# Swapping side chains on a minibinder for a DUF503 protein

The target is a DUF503 domain-containing protein from Chloroflexota, possibly just one domain of it. Its binding site is a largely hydrophobic face of beta strands, bordered by loops whose backbone offers hydrogen bonds.

Target sequence: MPIGSALVELEIPASNSLKDKRRVVKSVIARLRHRYNLAVAEVDSLDEWHRATIMLVTVANSSGYAHGLLEKAVDDLASWRLDCVIAAYEIEIW

Starting binder, 89 residues in three helices: MTPEDRERVARRDELYRAEIERVGGAAQRAAARARAAGDPERARAIMLDGYQRLLEAFEENPQPVPSKSSVKADLLKEHLRRQIEVLQQ

Backbone model:
Amino acid sequence: MPIGSALVELEIPASNSLKDKRRVVKSVIARLRHRYNLAVAEVDSLDEWHRATIMLVTVANSSGYAHGLLEKAVDDLASWRLDCVIAAYEIEIW
Amino acid sequence: MTPEDRERVARRDELYRAEIERVGGAAQRAAARARAAGDPERARAIMLDGYQRLLEAFEENPQPVPSKSSVKADLLKEHLRRQIEVLQQ
């Protein structure tokens, strides 16, 4: 039973406050949860105005499915124009 | 985090990986056999039991210190609870 995780670092350049950052991050999290069978939360940079780190977790029937789901989620996030930019990401299969 | 805390966290991550392979792997293989035998309801029951056992193991063996690994463990448990709920309808 493969389990996959992705650690995704976001930059939110238009943010002018912690409230602005949290609004963008909340929107990102809500859309990821709606579109994909995964759990997601902000895990680092919680007090930063222009940065957020989120973690995605999923369980899949195969390592390929787990990795593919996480890659697609990251690719789609990059395309959604949610006023954020992916600075880096790392995928781990357990 | 201290070097000692890093070692405690790493050992718990190893326990989680071992339980995923032992419990999760066994359930997945048995469910695949049930599906191949034309019994999808049995396969569903096997997977439900596997998810429940895995969740119990993680709940009984929490990550010992706040870290990225403890957040990952929390997300994993949350995800398992969702899978269980879906399978139970």

All structures and effects on binding here come from computer modelling, not measurement. Each variant is built on and compared with the incumbent, the best design so far. Residues belong to the binder unless marked as the target's.

## Lys68Gln

Q: Would the Lys68Gln variant bind the target less well than the starting design?

A: No, it is predicted to bind about as well. Lys68, on helix 3, only grazes target Leu7 and Met55, and glutamine does likewise while brushing target Asp44. The charge seems to matter little here, and the starting design stays.

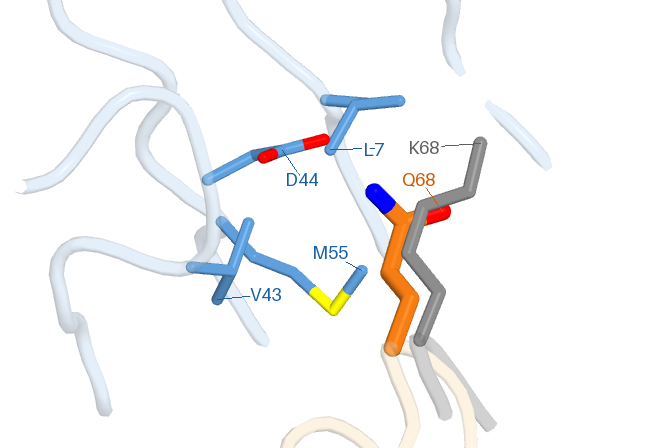
Lys68Gln, with the old side chain in gray, the new one in orange, and target Leu7, Val43, Asp44 and Met55 in blue. In every panel, a dashed line is a polar contact in that particular model; the text counts only contacts that most of the models share.

## Glu78Val + His79Asn + Arg82Gln

Q: What's the effect of Glu78Val + His79Asn + Arg82Gln on binding?

A: Positive, by a large predicted margin. On helix 3, Val78 rests against target Ala39, which glutamate hardly reached. Asn79 keeps histidine's hydrogen bond to the backbone of target Val59 and adds one to that of target Asn37, while Gln82, like arginine, bonds to the backbone of target Leu38. Leu80 also meets target Val59, though Gln83 loses its bond to target Asn37. Compact, neutral side chains may fit this edge better, but this variant cannot apportion credit. It becomes the incumbent.

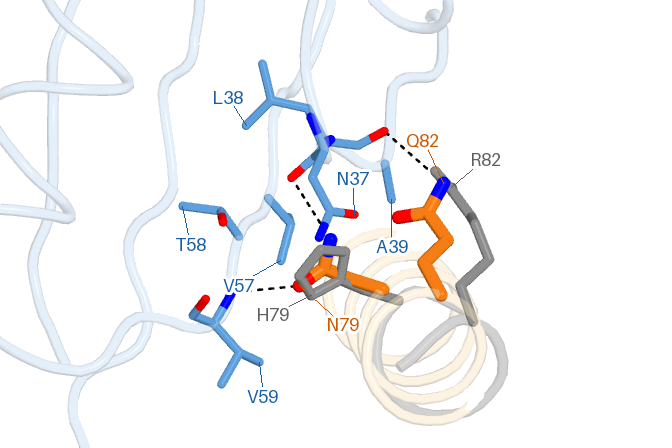
His79Asn and Arg82Gln beside target Asn37, Leu38, Thr58 and Val59.

## Gln82Arg

Q: Does Gln82Arg impair binding to the target?

A: Yes, predicted binding is impaired. The restored arginine only skims the target around Leu38, without glutamine's backbone hydrogen bond, and Asn79 loses its bond to the backbone of target Asn37. This reversal shows that glutamine contributes in the new setting, perhaps by letting its neighbor settle. Gln82 stays.

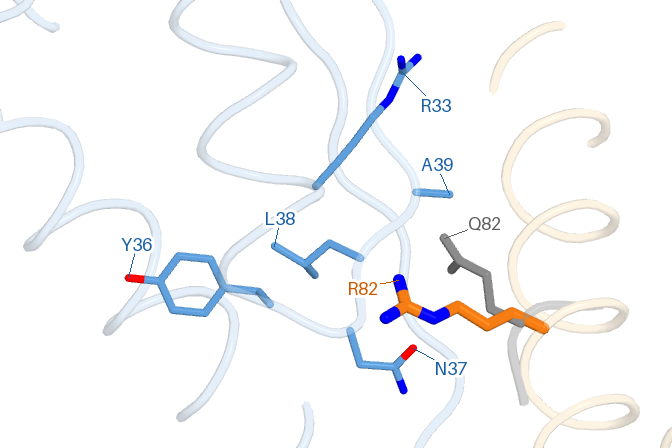
Gln82Arg near target Arg33, Tyr36, Asn37 and Leu38.

## Arg17Lys

Q: Is the Arg17Lys variant a weaker or stronger partner for the target?

A: Stronger, the prediction suggests. This helix 1 position trades a salt bridge with target Glu92 for packing against target Trp94. Asp13 also reaches that ring, and Lys72 gains a hydrogen bond to target Ser5. Covering the tryptophan may be worth more than the ion pair. Lys17 is carried forward.

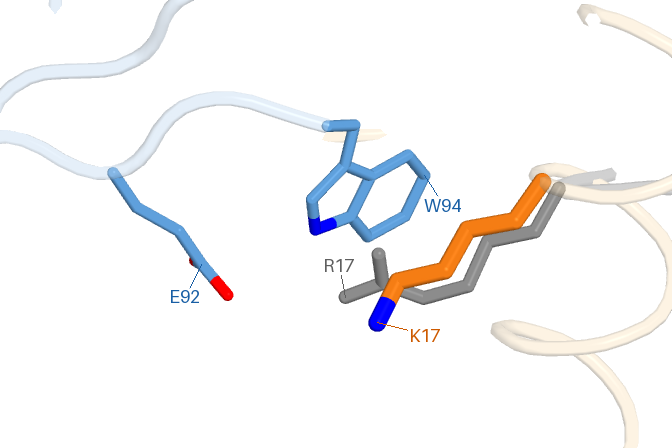
Arg17Lys with target Glu92 and Trp94.

## Val71Ile

Q: Would the Val71Ile variant bind less well than the incumbent?

A: No, about as well in the model. Either side chain lies against target Val43 from helix 3, so the extra carbon apparently adds little. Val71 stays.

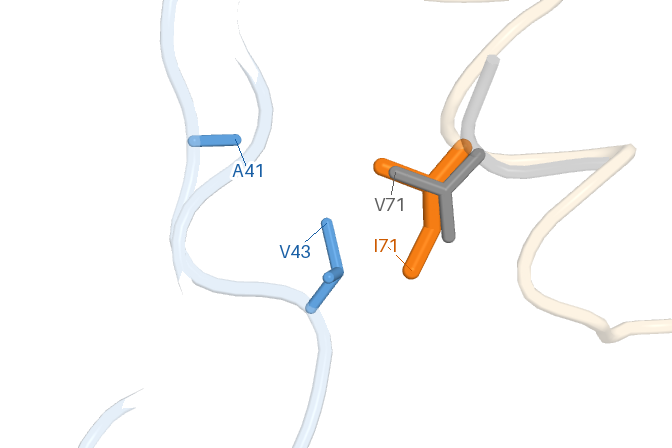
Val71Ile beside target Ala41 and Val43.

## Tyr16Phe

Q: How does Tyr16Phe affect binding?

A: Negatively, and the computed drop is large. Tyr16, on helix 1, leans on target Trp94, whereas phenylalanine finds no lasting contact. Asp13 also leaves that ring and Lys72 loses its bond to target Ser5, despite gains along the target's loops. The hydroxyl may help organize this end of the interface, though the contacts do not show how. Tyr16 stays.

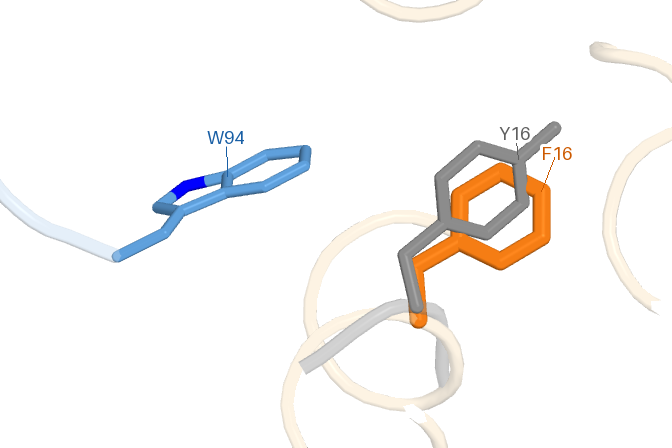
Tyr16Phe with target Trp94.

## Gln28Thr + Lys72Val + Gln83His

Q: Does Gln28Thr + Lys72Val + Gln83His impair binding?

A: Yes, severely, by the prediction. Thr28, on helix 1, lacks glutamine's hydrogen bonds to the backbone of target Met1 and Asn61. Val72, on helix 3, still touches target Met55 and Trp94 but cannot supply lysine's polar links to target Ser5 and Glu92. Together these losses probably outweigh the new bond from His83 to the backbone of target Val59. The incumbent stands.

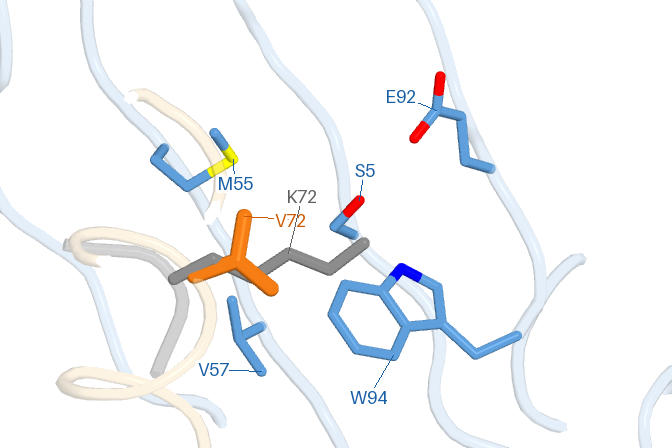
Lys72Val among target Ser5, Met55, Glu92 and Trp94.

## Tyr51Trp

Q: Does Tyr51Trp make a weaker or stronger partner?

A: Much weaker, it appears from the model. Tyr51, on helix 2, sits against target Met1, while tryptophan lies against target Val59 instead. Hydrogen bonds from Gln28 to target Met1 and from Lys72 to target Ser5 disappear, suggesting that the larger ring unsettles the binder's fit. Tyr51 stays.

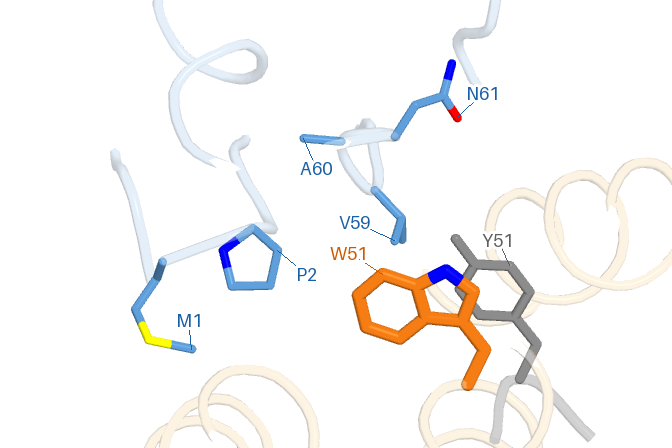
Tyr51Trp near target Met1, Pro2, Val59 and Asn61.

## Gly24Phe + Gly25Val + Val71Ile

Q: Would Gly24Phe + Gly25Val + Val71Ile bind less well than the incumbent?

A: Yes, it is predicted to bind far less well. Both helix 1 glycines lightly brush target Met1. Phe24 reaches target Pro2 and Val59, Val25 finds no stable partner, and Lys17 and Ile20 lose target Trp94. Since Val71Ile alone is neutral, bulk replacing one or both glycines is the likelier cause. None is kept.

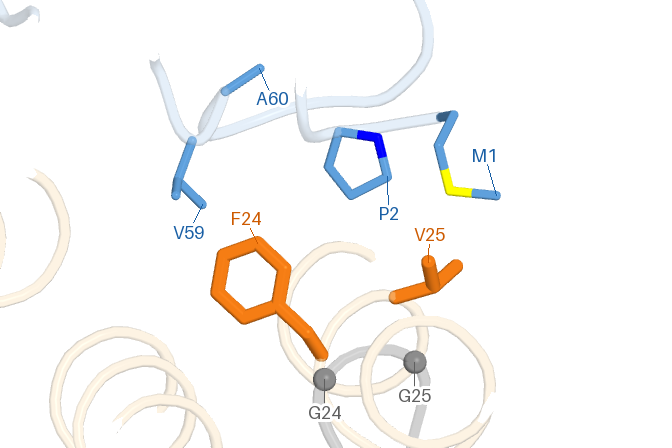
Gly24Phe and Gly25Val beside target Met1, Pro2, Val59 and Ala60.

## Gln28Leu + Asn79Met + Gln82Thr

Q: What's the effect of Gln28Leu + Asn79Met + Gln82Thr?

A: Negative, and strongly so in the model. Leu28 still touches target Met1 and Asn61, and Met79 spreads across the target around Asn37 and Val59, but the amides' hydrogen bonds to the target backbone vanish. Position 82 makes only glancing contact before and after. Hydrophobic packing seems a poor substitute for those bonds, and the incumbent stands.

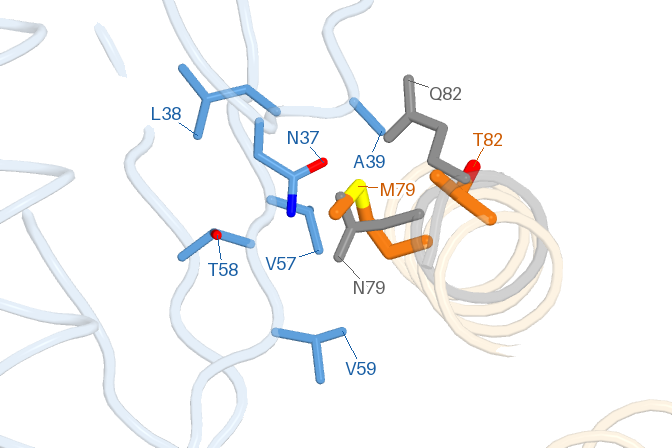
Asn79Met and Gln82Thr with target Asn37 to Ala39 and Val57 to Val59.

## Leu54Ala + Lys72Asp + Leu76Phe

Q: Does Leu54Ala + Lys72Asp + Leu76Phe impair binding?

A: Yes, predicted binding falls sharply, and no reliable complex emerges. In the incumbent, Leu54 on helix 2 touches target Met1, Leu76 on helix 3 touches target Ile3, and Lys72 pairs with target Glu92. Aspartate could repel that glutamate, but the altered packing could matter too. The variant is dropped.

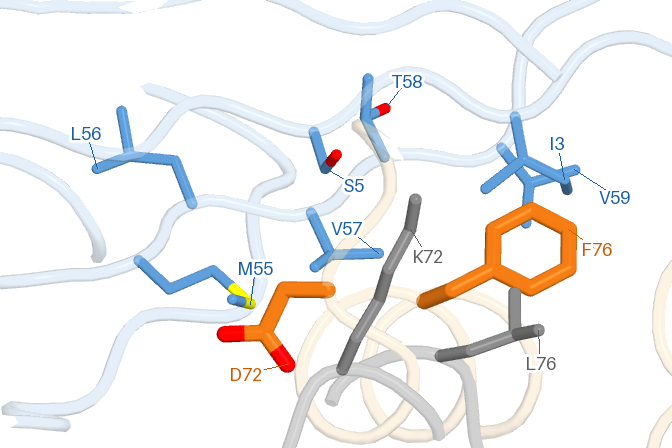
Lys72Asp and Leu76Phe, overlaid on the incumbent's pose, with target Ile3, Ser5, Met55 and Val57.

## Lys17Gly + Gly50Ala + Asn79Tyr

Q: Is Lys17Gly + Gly50Ala + Asn79Tyr a weaker or stronger partner?

A: Far weaker, as computed. Gly17 gives up target Trp94 and may loosen helix 1. Tyr79 hydrogen-bonds to target Asn37 but lacks asparagine's bonds to the target backbone. Position 50, on helix 2, has no persistent target contact either way. The causes cannot be separated, and none of the swaps is kept.

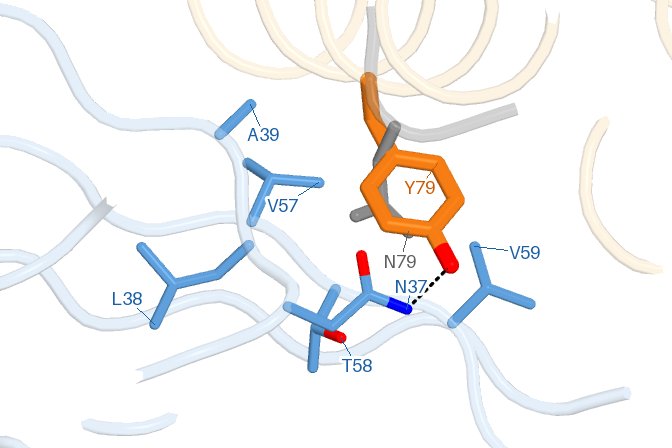
Asn79Tyr beside target Asn37, Leu38, Thr58 and Val59.

## Lys72Tyr + Val78His + Gln82Asp

Q: Would Lys72Tyr + Val78His + Gln82Asp bind less well than the incumbent?

A: Yes, far less well in the prediction, which cannot place the binder with confidence. These helix 3 swaps remove the charge facing target Glu92, replace the valine on target Ala39, and put an acid near the backbone of target Leu38. Any could contribute. The incumbent stands.

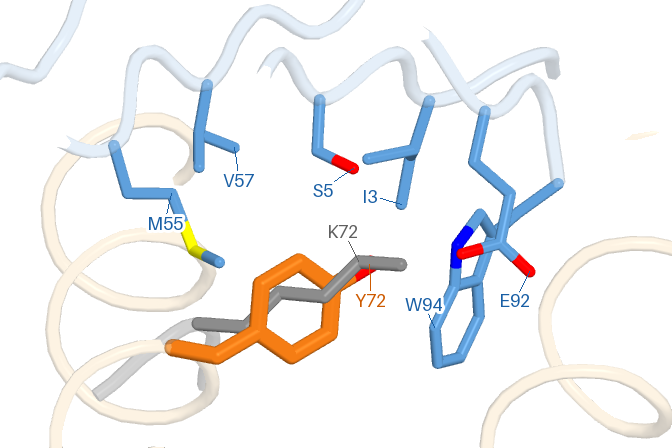
Lys72Tyr among target Ser5, Met55, Glu92 and Trp94.

## Leu76Ala

Q: What's the effect of Leu76Ala on binding?

A: Positive, according to the model. Alanine keeps leucine's contact with target Ile3. Meanwhile, on helix 2, Phe58 gains target Ile3 and Trp94, and Met47 gains target Met1. The smaller side chain plausibly makes room for its neighbors to reach the target. Ala76 joins the incumbent.

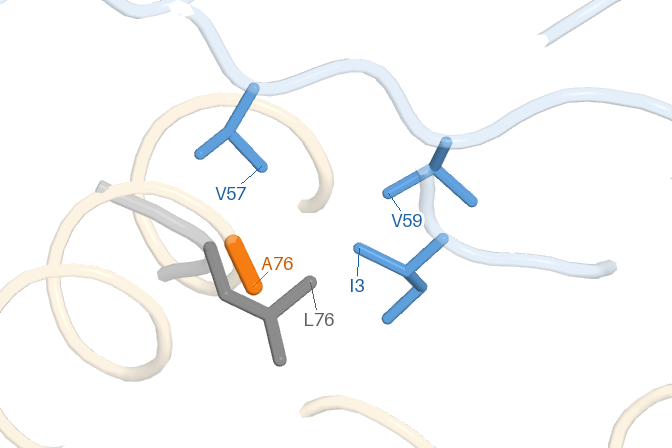
Leu76Ala with target Ile3, Val57 and Val59.

## Ile20Asp

Q: Does Ile20Asp impair binding?

A: Yes, modelled binding suffers greatly, and the binder's placement becomes uncertain. Ile20, on helix 1, nestles against target Ile3 and Trp94. Aspartate would probably have to shed water and bury its charge in this hydrophobic patch. Ile20 stays.

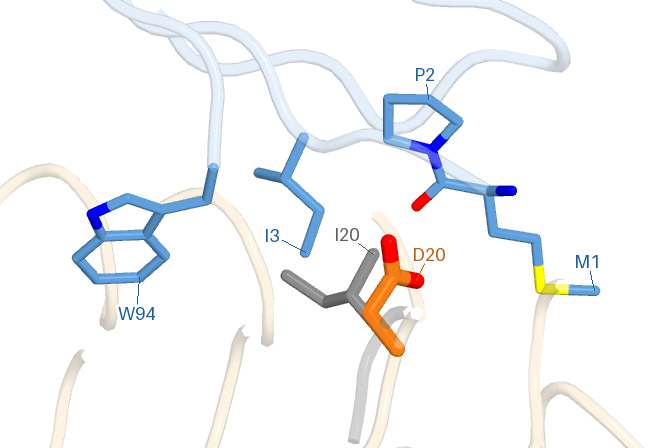
Ile20Asp, overlaid on the incumbent's pose, with target Met1, Pro2, Ile3 and Trp94.

## Tyr51Leu

Q: Is the Tyr51Leu variant a weaker or stronger partner?

A: Apparently neither, as predicted. Leucine retains target Met1 but not target Val59, and Leu54 slips off target Met1. Position 51 thus seems not to need a ring, tolerating a smaller hydrophobic residue better than the larger tryptophan. The incumbent keeps Tyr51.

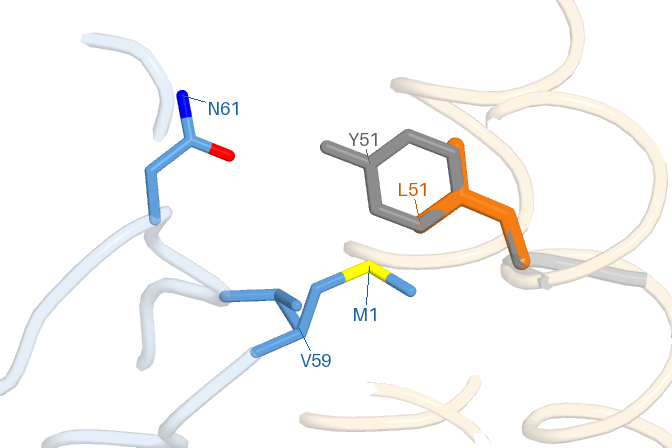
Tyr51Leu near target Met1, Val59 and Asn61.

## Ile20Val + Leu54Met + Leu75Glu

Q: Would Ile20Val + Leu54Met + Leu75Glu bind less well than the incumbent?

A: Yes, it is expected to bind far less well, with no dependable bound structure. Leu75, on helix 3, covers target Ala39, Val40, Ala41, Met55 and Val57. A charge there is the chief suspect, though the milder swaps facing target Ile3 and Met1 are not tested alone. None is kept.

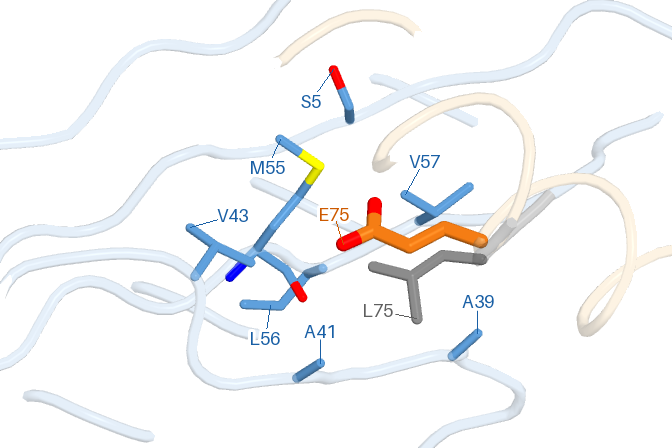
Leu75Glu, overlaid on the incumbent's pose, with target Ala39, Ala41, Met55 and Val57.

## Ser69Ile + Lys72Leu + Gln83Lys

Q: What's the effect of Ser69Ile + Lys72Leu + Gln83Lys?

A: Negative, with a large predicted loss. Along helix 3, Ile69 presses on target Trp94, which serine only grazed, and Lys83 adds a hydrogen bond to target Asn37. Leu72 packs against target Ile3, Val57 and Trp94 but forfeits the polar links to target Ser5 and Glu92, while Tyr16 and Ile20 lose target Trp94. The new contacts apparently fail to repay the old. The incumbent stands.

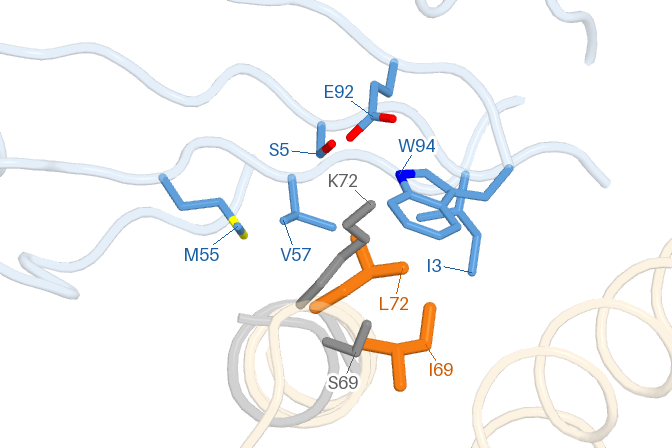
Lys72Leu and Ser69Ile among target Ile3, Ser5, Glu92 and Trp94.

## What the target wants

The best design carries Arg17Lys + Leu76Ala + Glu78Val + His79Asn + Arg82Gln. It is predicted to bind far better than the start, with a confidently modelled interface.

Final sequence: MTPEDRERVARRDELYKAEIERVGGAAQRAAARARAAGDPERARAIMLDGYQRLLEAFEENPQPVPSKSSVKADLAKVNLRQQIEVLQQ

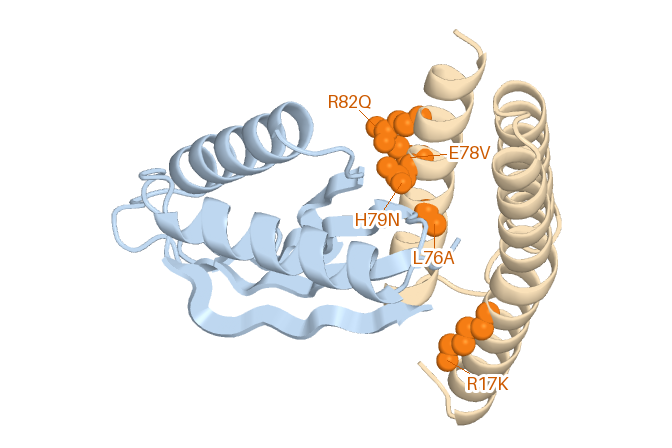
The final complex, with the target pale blue, the binder pale orange, and side chains that differ from the start as orange spheres.

The predictions favor a hydrophobic center, with Ile20 against target Ile3 and Trp94, Leu75 across the strands, and Val78 on target Ala39. Around target Trp94 they prefer tyrosine to phenylalanine at binder position 16 and lysine to arginine at 17. At 76 they prefer alanine to leucine, apparently leaving room for Phe58.

They also favor well-placed polar groups: Lys72 reaching target Ser5 and Glu92, the amides of Gln28 and Asn79 bonding to the target backbone, and glutamine over arginine at 82. The evidence for positions 28, 72, 75, 78 and 79 comes from combined swaps and is less certain, although every variant that replaces Lys72 fares far worse.

The predictions argue against acids on the hydrophobic face, tryptophan at 51, added bulk at Gly24 and Gly25 together, and trading hydrogen bonds to the target backbone for extra hydrophobic contact.